# Designing an antibody against a bacterial MmcQ/YjbR protein

The target is a bacterial DNA-binding protein of the MmcQ/YjbR family. Its site spans helices and loops, mixing charged and polar side chains with hydrophobic ones.

Target sequence: MNDPTQPICEKAMAFPDVVKGMSCNQTSFKASKSKFLFIGPGPKGQGYKAMFKLDQSAPQARELAEKEPGRYKIGASAGWVTVLFTAEKPMPKIVWEKWLKESYQLSCK

Starting antibody Fv: VH: QVQLVQSGAEVKKPGASVKVSCKASGYTFEYYYHHWVRQAPGQGLEWMGRIFVELDLIKYAPRLQDRVTMTRDTSTSTVYMELSSLRSEDTAVYYCASWEDNLNYWGQGTTVTVSS VL: DVVMTQSPLSLPVTLGQPASISCKSSQSLVYLNGNTYLNWFQQRPGQSPRRLIYQISNRDPGVPDRFSGSGSGTDFTLKISRVEAEDVGVYYCLQLWEYILLFGQGTRLEIK

Predicted starting complex, target first:
Amino acid sequence: MNDPTQPICEKAMAFPDVVKGMSCNQTSFKASKSKFLFIGPGPKGQGYKAMFKLDQSAPQARELAEKEPGRYKIGASAGWVTVLFTAEKPMPKIVWEKWLKESYQLSCK
Amino acid sequence: QVQLVQSGAEVKKPGASVKVSCKASGYTFEYYYHHWVRQAPGQGLEWMGRIFVELDLIKYAPRLQDRVTMTRDTSTSTVYMELSSLRSEDTAVYYCASWEDNLNYWGQGTTVTVSS
Amino acid sequence: DVVMTQSPLSLPVTLGQPASISCKSSQSLVYLNGNTYLNWFQQRPGQSPRRLIYQISNRDPGVPDRFSGSGSGTDFTLKISRVEAEDVGVYYCLQLWEYILLFGQGTRLEIK
Repeated sequence: MNDPTQPICEKAMAFPDVVKGMSCNQTSFKASKSKFLFIGPGPKGQGYKAMFKLDQSAPQARELAEKEPGRYKIGASAGWVTVLFTAEKPMPKIVWEKWLKESYQLSCK
Repeated sequence: QVQLVQSGAEVKKPGASVKVSCKASGYTFEYYYHHWVRQAPGQGLEWMGRIFVELDLIKYAPRLQDRVTMTRDTSTSTVYMELSSLRSEDTAVYYCASWEDNLNYWGQGTTVTVSS
Repeated sequence: DVVMTQSPLSLPVTLGQPASISCKSSQSLVYLNGNTYLNWFQQRPGQSPRRLIYQISNRDPGVPDRFSGSGSGTDFTLKISRVEAEDVGVYYCLQLWEYILLFGQGTRLEIK
């Protein structure tokens, strides 16, 4: 089974003091201060969606959204970025590893 | 050991182009931004642009954007900067640099002289 | 556009005396985590630039403790407590913002 969300979820749970939950049909991951990842089914049940909170990497996300607007989307809330992906075209590991760590760190006390 | 090794000095005539190479070793160069910075004789540092290799994210300084092109060759771990329509004012030392918060690597510099 | 402005541009100093270099940005460039990626670089004659200070006040390995950085927001300072002959060169402030490098004009430090 090739679930492209599984390696991301496994890494999220490996951080200290993470709590897994549900929010609007998405799996949520909370650090001590706030949630740092929402991940689950994509729009209309097609593909997958992951949401990260970024700071230093936010300009990278904006450039990716300009280059691939169907894949990277800048959220209305400051710093939040949405990625749409499939099993056939998953998030690049370099992107999700860096963004996940950054989002977790922003969400710690 | 991390190194950025640049191609050798060049002498060019006005109107020509120059392409400077920067070969990376000792790290996974695809995962870092590579900047190009130049310095005319007796002048300060001028940012020319940068490339993030893995995602092909390229940005140029607005003053140079019509004359500069940055490319890469992943098989040789090399980034390139090409400057066209050279003028005498383009005489400078050209540096490549790759760094993030905890990294600071600069090439040795490439002297480009533009003279008639 | 954000402009980085250094003062003074020329700094003659007597050996053993302190030196101070100011760097100002036209806007505050602070990330949500509170970090400012303001760096100080030294360029000795004929050499590539070398980083001295990162994130306002942290010295790179091998940088003597006579160098210190301070500041916040838009105003930053590099201090040399006792200038030595090897300190001759040009000093640049540099801010990394959105993967763009923003350079000050440089300050030429000379022994008078």

All structures and binding changes here come from computation, and none has been checked by experiment. Numbering runs sequentially along each chain. Antibody residues are labelled heavy-chain or light-chain, and unlabelled residues are the target's. Each design is compared with the parent, the best design so far.

Design 1. What does heavy-chain Y31F + light-chain Y37W + Y99D do? The original tyrosines respectively touch target Ile94, hydrogen-bond to Gln56 and hydrogen-bond to Lys98. Prediction: The combination is predicted to diminish binding sharply. No reliable complex emerges, and the substitutions' separate effects are unknown.

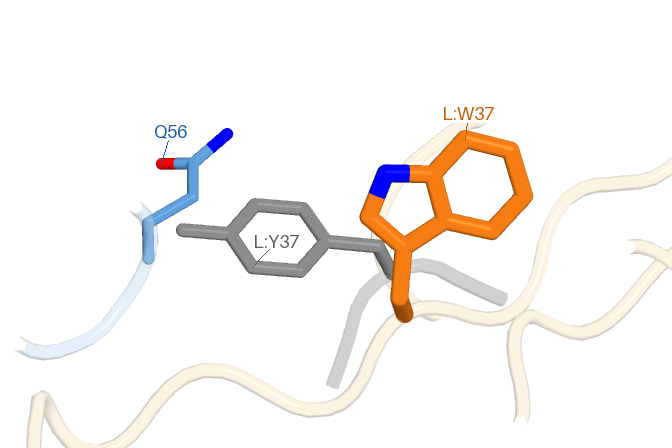
Light-chain Y37W near Gln56, overlaid on the parent's pose, with the old side chain gray, the new one orange and target residues blue. Each close-up shows one of several predicted models, with close polar atoms joined by dashes; only those that persist from model to model count as bonds in the text.

Design 2. What about heavy-chain F52T + D101S + light-chain Y31K? In that order, the old residues graze Gln60, hydrogen-bond to Gln56, and rest against Asp55 and Gln56. Prediction: These substitutions are predicted to greatly diminish binding. The pose becomes uncertain, possibly in part because Gln56 loses its partners.

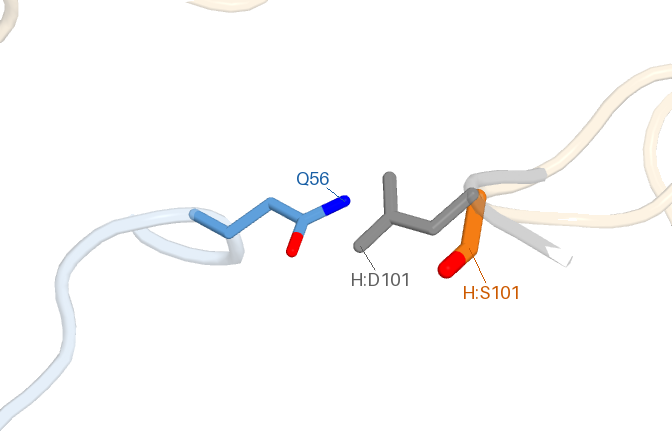
Heavy-chain D101S near Gln56, overlaid on the parent's pose.

Design 3. How does heavy-chain F52D fare, replacing a CDR-H2 ring that only brushes Gln60? Prediction: Modelled binding is severely diminished, with no dependable pose. The ring may support the surrounding loops in a way a small, charged aspartate cannot.

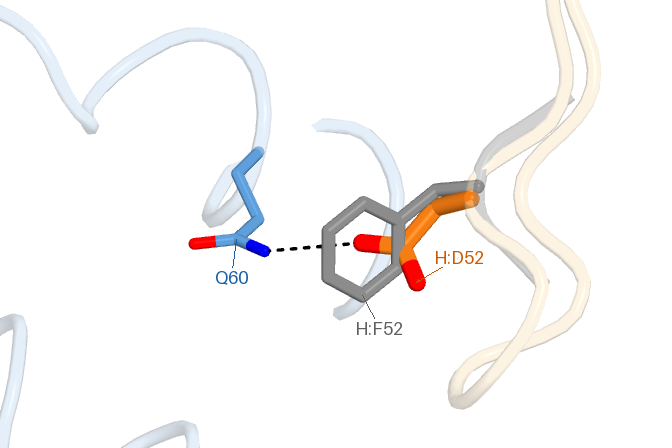
Heavy-chain F52D beside target Gln60.

Design 4. What follows from light-chain N33Y + Y37T + E98D? The asparagine has a backbone hydrogen bond with Asp55, the tyrosine bonds to Gln56, and the glutamate touches Pro59 and pairs with Arg62. Prediction: Binding is predicted to stay about level, and the parent is kept. The new tyrosine retains the Asp55 bond and reaches Leu106 and Lys109, while the other substitutions give up the Gln56 contact and Arg62 salt bridge. Gains and losses may cancel.

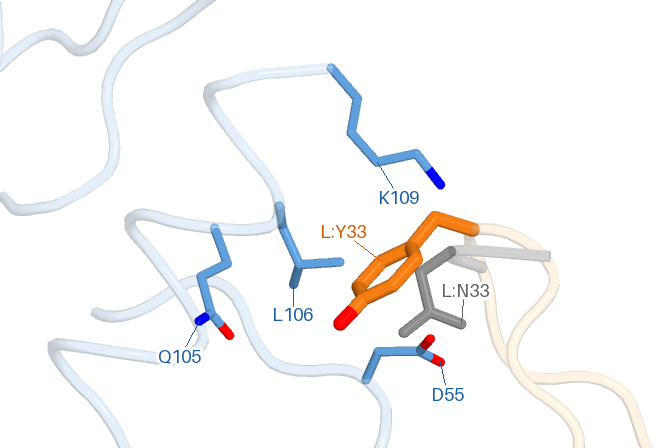
Light-chain N33Y with target Asp55, Gln105, Leu106 and Lys109.

Design 5. What happens with heavy-chain L55D + light-chain Y31K + L32F? Heavy-chain Leu55 nestles against Leu64 and Val95, while both light-chain residues contact Asp55. Prediction: The set is predicted to diminish binding steeply. No credible pose forms. Placing a charge against a hydrophobic patch is a plausible cause, though it is not tested alone.

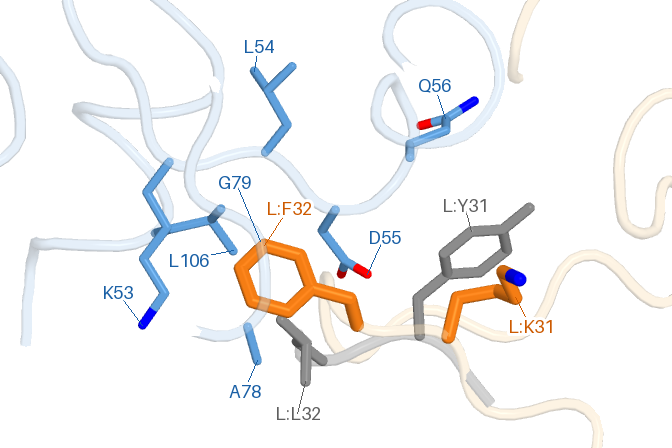
Light-chain Y31K + L32F near Asp55, Gln56 and Leu106, overlaid on the parent's pose.

Design 6. What comes of heavy-chain Y33L + L57M + light-chain Y37F? The old residues respectively skim Gln60, lie against Glu63 and Leu64, and hydrogen-bond to Gln56. Prediction: Expected binding is greatly diminished. Both tyrosine hydroxyls disappear, but without a trustworthy pose the cause stays open.

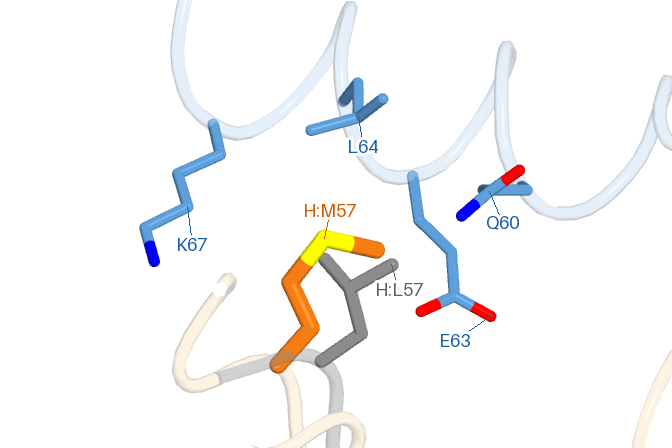
Heavy-chain L57M among target Gln60, Glu63, Leu64 and Lys67.

Design 7. How does heavy-chain Y31L + F52Y + light-chain Y31V compare? The heavy-chain rings meet Ile94 and, faintly, Gln60, while the light-chain ring covers Asp55 and Gln56. Prediction: Together they are predicted to diminish binding strongly, leaving the pose unresolved. Valine may cover too little surface, although the other substitutions could matter as much.

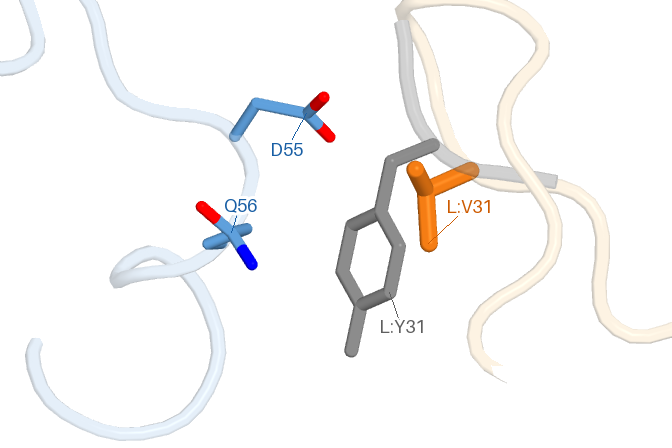
Light-chain Y31V beside target Asp55 and Gln56.

Design 8. What does heavy-chain Y31A do, where a CDR-H1 tyrosine leans on Ile94? Prediction: Computed binding is essentially unchanged, so the parent stays. Alanine still touches Ile94, and heavy-chain Asp101 gains a salt bridge to Lys98. The ring appears dispensable here.

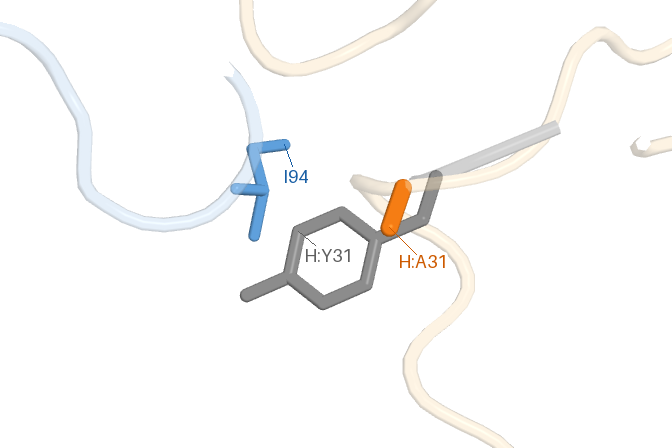
Heavy-chain Y31A beside target Ile94.

Design 9. And heavy-chain L57F, where a CDR-H2 leucine sits against Glu63 and Leu64? Prediction: This substitution is predicted to diminish binding drastically. No reliable pose remains, suggesting that a larger, rigid ring fits poorly against this helix despite being hydrophobic.

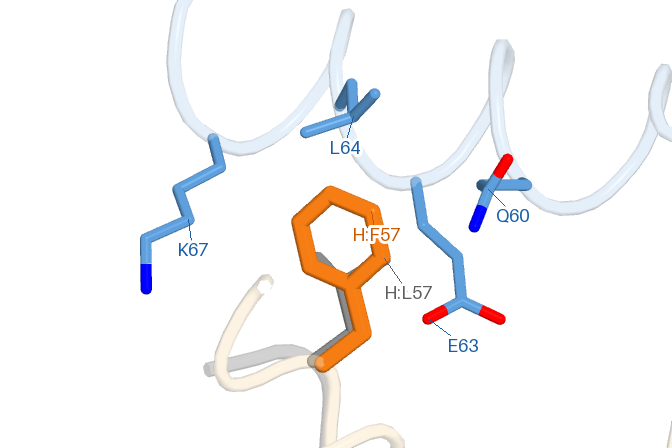
Heavy-chain L57F near Gln60, Glu63, Leu64 and Lys67, overlaid on the parent's pose.

Design 10. What results from heavy-chain Y31F + light-chain N33I + Y99P? The outgoing residues contact Ile94, Asp55 and Lys98, respectively. Prediction: Binding is predicted to be much diminished, and the complex is uncertain. Proline could distort CDR-L3, but its effect is not isolated.

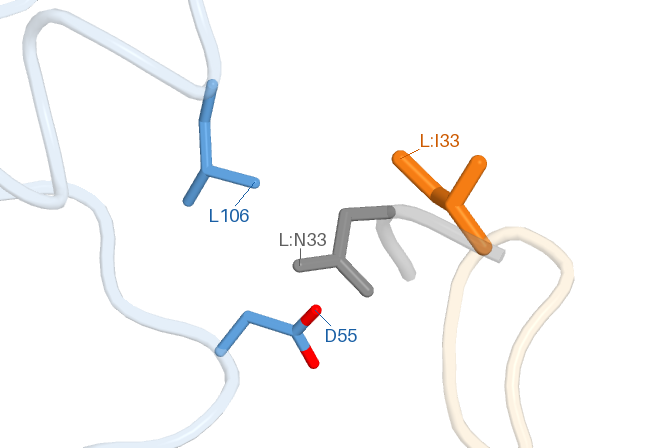
Light-chain N33I near Asp55 and Leu106, overlaid on the parent's pose.

Design 11. What about heavy-chain T28N + light-chain Y31F + L96Y? Of the old residues, only light-chain Tyr31 steadily touches the target, at Asp55 and Gln56. Prediction: The combination is predicted to boost binding and becomes the parent. Phenylalanine keeps that packing and the other new residues make no lasting contact, so contacts do not explain the gain.

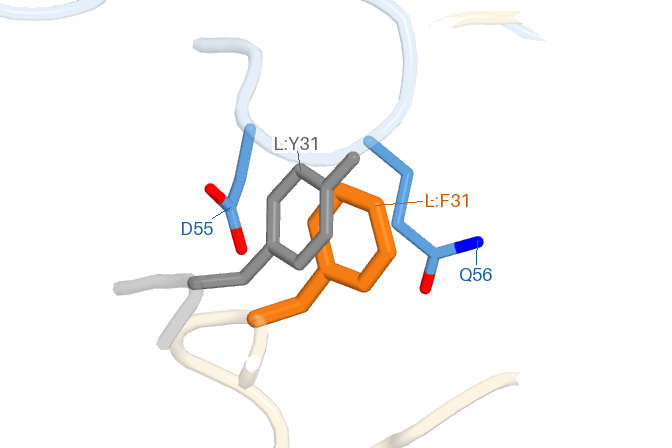
Light-chain Y31F beside target Asp55 and Gln56.

Design 12. How does heavy-chain E54K + I58V + light-chain L32G fare? The glutamate touches Ile94, the isoleucine grazes Glu63, and the leucine lies against Asp55 and Leu106. Prediction: This set is predicted to diminish binding. Lysine loses Ile94, valine still grazes Glu63, and glycine keeps only a backbone bond with Asp55. The lost packing probably outweighs an added bond between light-chain Asn33 and Asp55.

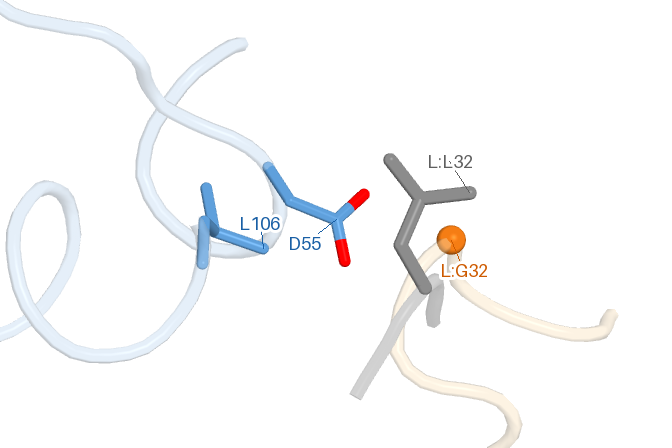
Light-chain L32G with target Asp55 and Leu106.

Design 13. What does light-chain F31Y do, restoring the hydroxyl to the ring against Asp55 and Gln56? Prediction: The reversal is predicted to boost binding and is carried forward. Packing persists, and heavy-chain Asp101 gains a hydrogen bond to Gln56. Tyrosine seems better suited to this polar loop, which implies that design 11 owes its gain to heavy-chain T28N, light-chain L96Y or both.

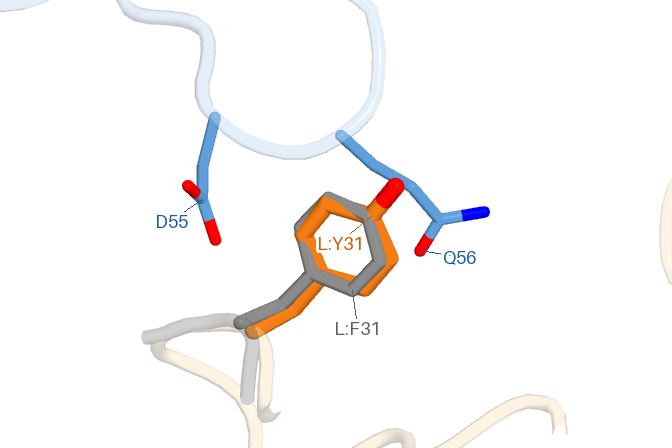
Light-chain F31Y beside target Asp55 and Gln56.

Design 14. What follows from heavy-chain F52D + D101E + light-chain Y99N? The old residues respectively brush Gln60, bond to Gln56, and press against Pro59 and Gln60. Prediction: Modelled binding is heavily diminished, with no settled pose. Given design 3, heavy-chain F52D may be enough to explain this.

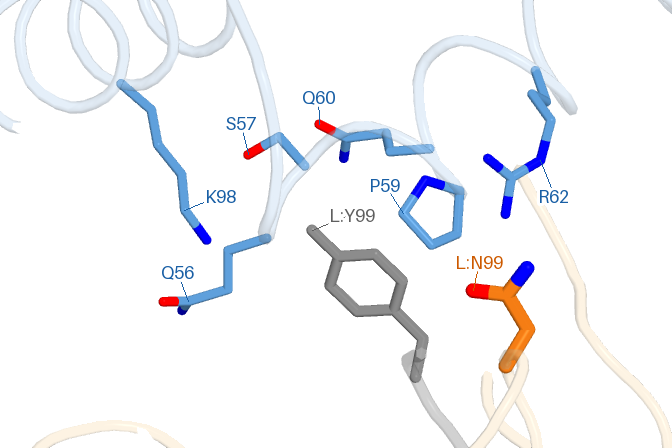
Light-chain Y99N near Gln56, Pro59, Gln60 and Lys98, overlaid on the parent's pose.

Design 15. What happens with heavy-chain L103T + N104Q + light-chain Y37N? Neither CDR-H3 residue has a lasting target contact, while the tyrosine touches and hydrogen-bonds to Gln56. Prediction: A boost in binding is predicted, making this the parent. None of the new residues steadily touches the target. Heavy-chain Leu55 gains a backbone hydrogen bond with Lys67, and heavy-chain Asp101 loses its Gln56 bond. The loops may settle differently, but no single substitution can be credited.

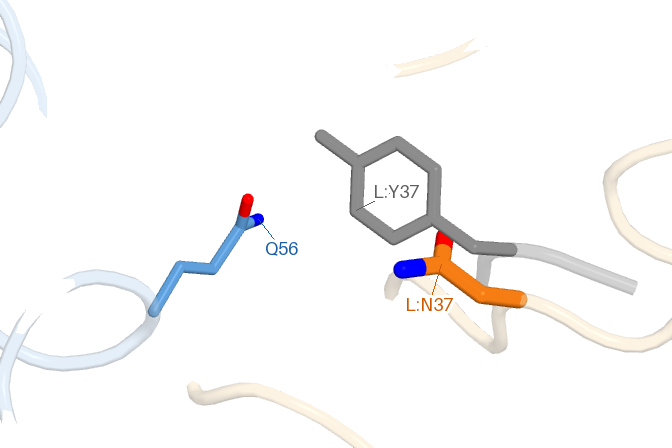
Light-chain Y37N beside target Gln56.

Design 16. How does heavy-chain Y33M compare, replacing a CDR-H1 tyrosine that now hydrogen-bonds to Gln60? Prediction: It is predicted to diminish binding sharply. Methionine makes no stable contact, although light-chain Tyr99 gains a bond to Lys98. The original ring likely holds its hydroxyl where Gln60 can use it, which methionine cannot mimic.

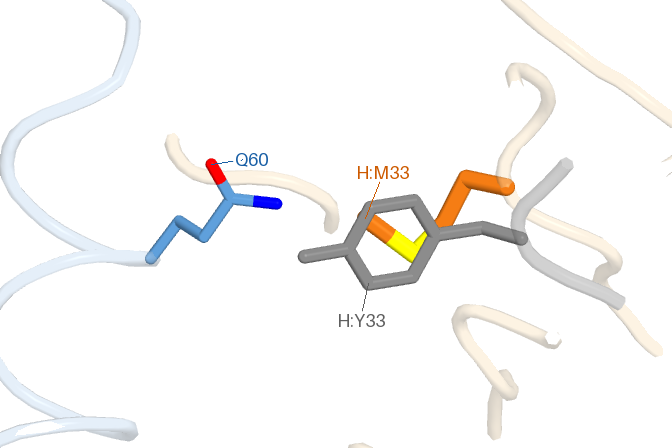
Heavy-chain Y33M beside target Gln60.

Design 17. What comes of heavy-chain L55I + D56T + light-chain N33L? The leucine contacts Leu64 and Val95, the aspartate forms a salt bridge with Lys67, and the asparagine skims Asp55 and Gln56. Prediction: These substitutions are predicted to diminish binding. Backbone bonds with Lys67 survive, but the Val95 contact and salt bridge vanish. The new light-chain leucine reaches Gln105, Leu106 and Lys109, and its neighbours gain hydrogen bonds, apparently without making up the loss.

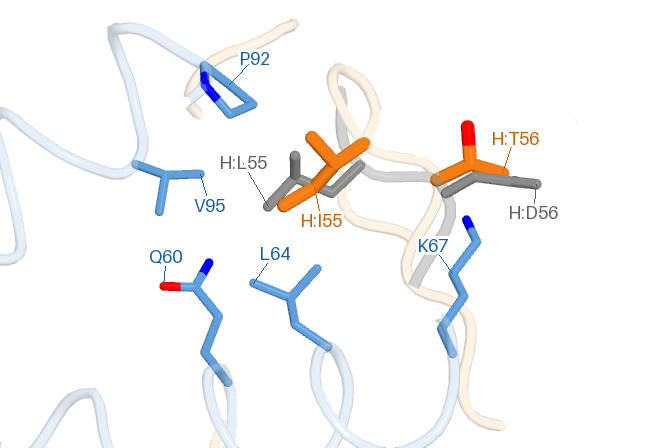
Heavy-chain L55I + D56T with target Leu64, Lys67 and Val95.

The best overall is design 15, predicted to bind far better than the start. It carries heavy-chain T28N + L103T + N104Q and light-chain Y37N + L96Y.

Final sequence: VH: QVQLVQSGAEVKKPGASVKVSCKASGYNFEYYYHHWVRQAPGQGLEWMGRIFVELDLIKYAPRLQDRVTMTRDTSTSTVYMELSSLRSEDTAVYYCASWEDNTQYWGQGTTVTVSS VL: DVVMTQSPLSLPVTLGQPASISCKSSQSLVYLNGNTNLNWFQQRPGQSPRRLIYQISNRDPGVPDRFSGSGSGTDFTLKISRVEAEDVGVYYCLQYWEYILLFGQGTRLEIK

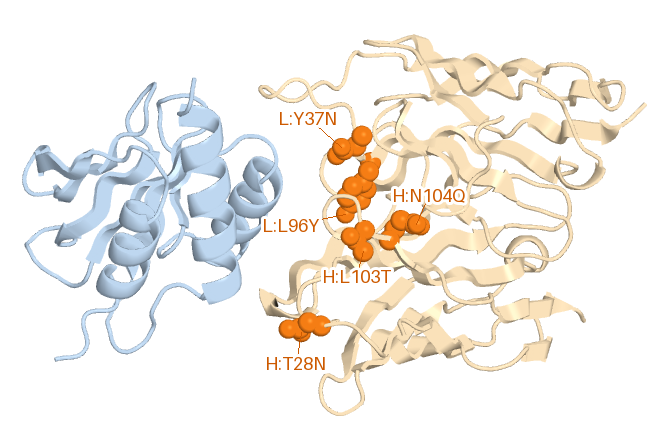
The final complex, with the target pale blue, the antibody pale orange and side chains that differ from the start as orange spheres.

Along the target's helices, the predictions favor heavy-chain Leu55 and Leu57 against Leu64 and its surroundings, heavy-chain Tyr33 bonding to Gln60, and heavy-chain Phe52 kept nearby. Complementary charges surround them: heavy-chain Arg50 with Glu63, heavy-chain Asp56 with Lys67, heavy-chain Glu100 and Asp101 with Lys98, and light-chain Glu98 with Arg62. The Asp55–Gln56 loop is best served by light-chain Tyr31 and Leu32, with light-chain Tyr99 covering neighbouring Pro59 and Gln60.

Smaller side chains can be tolerated at heavy-chain 31 and light-chain 37, and the retained substitutions all lie outside steady target contact, so supporting positions deserve attention. The predictions most clearly disfavor aspartate at heavy-chain 52, phenylalanine at heavy-chain 57 and methionine at heavy-chain 33.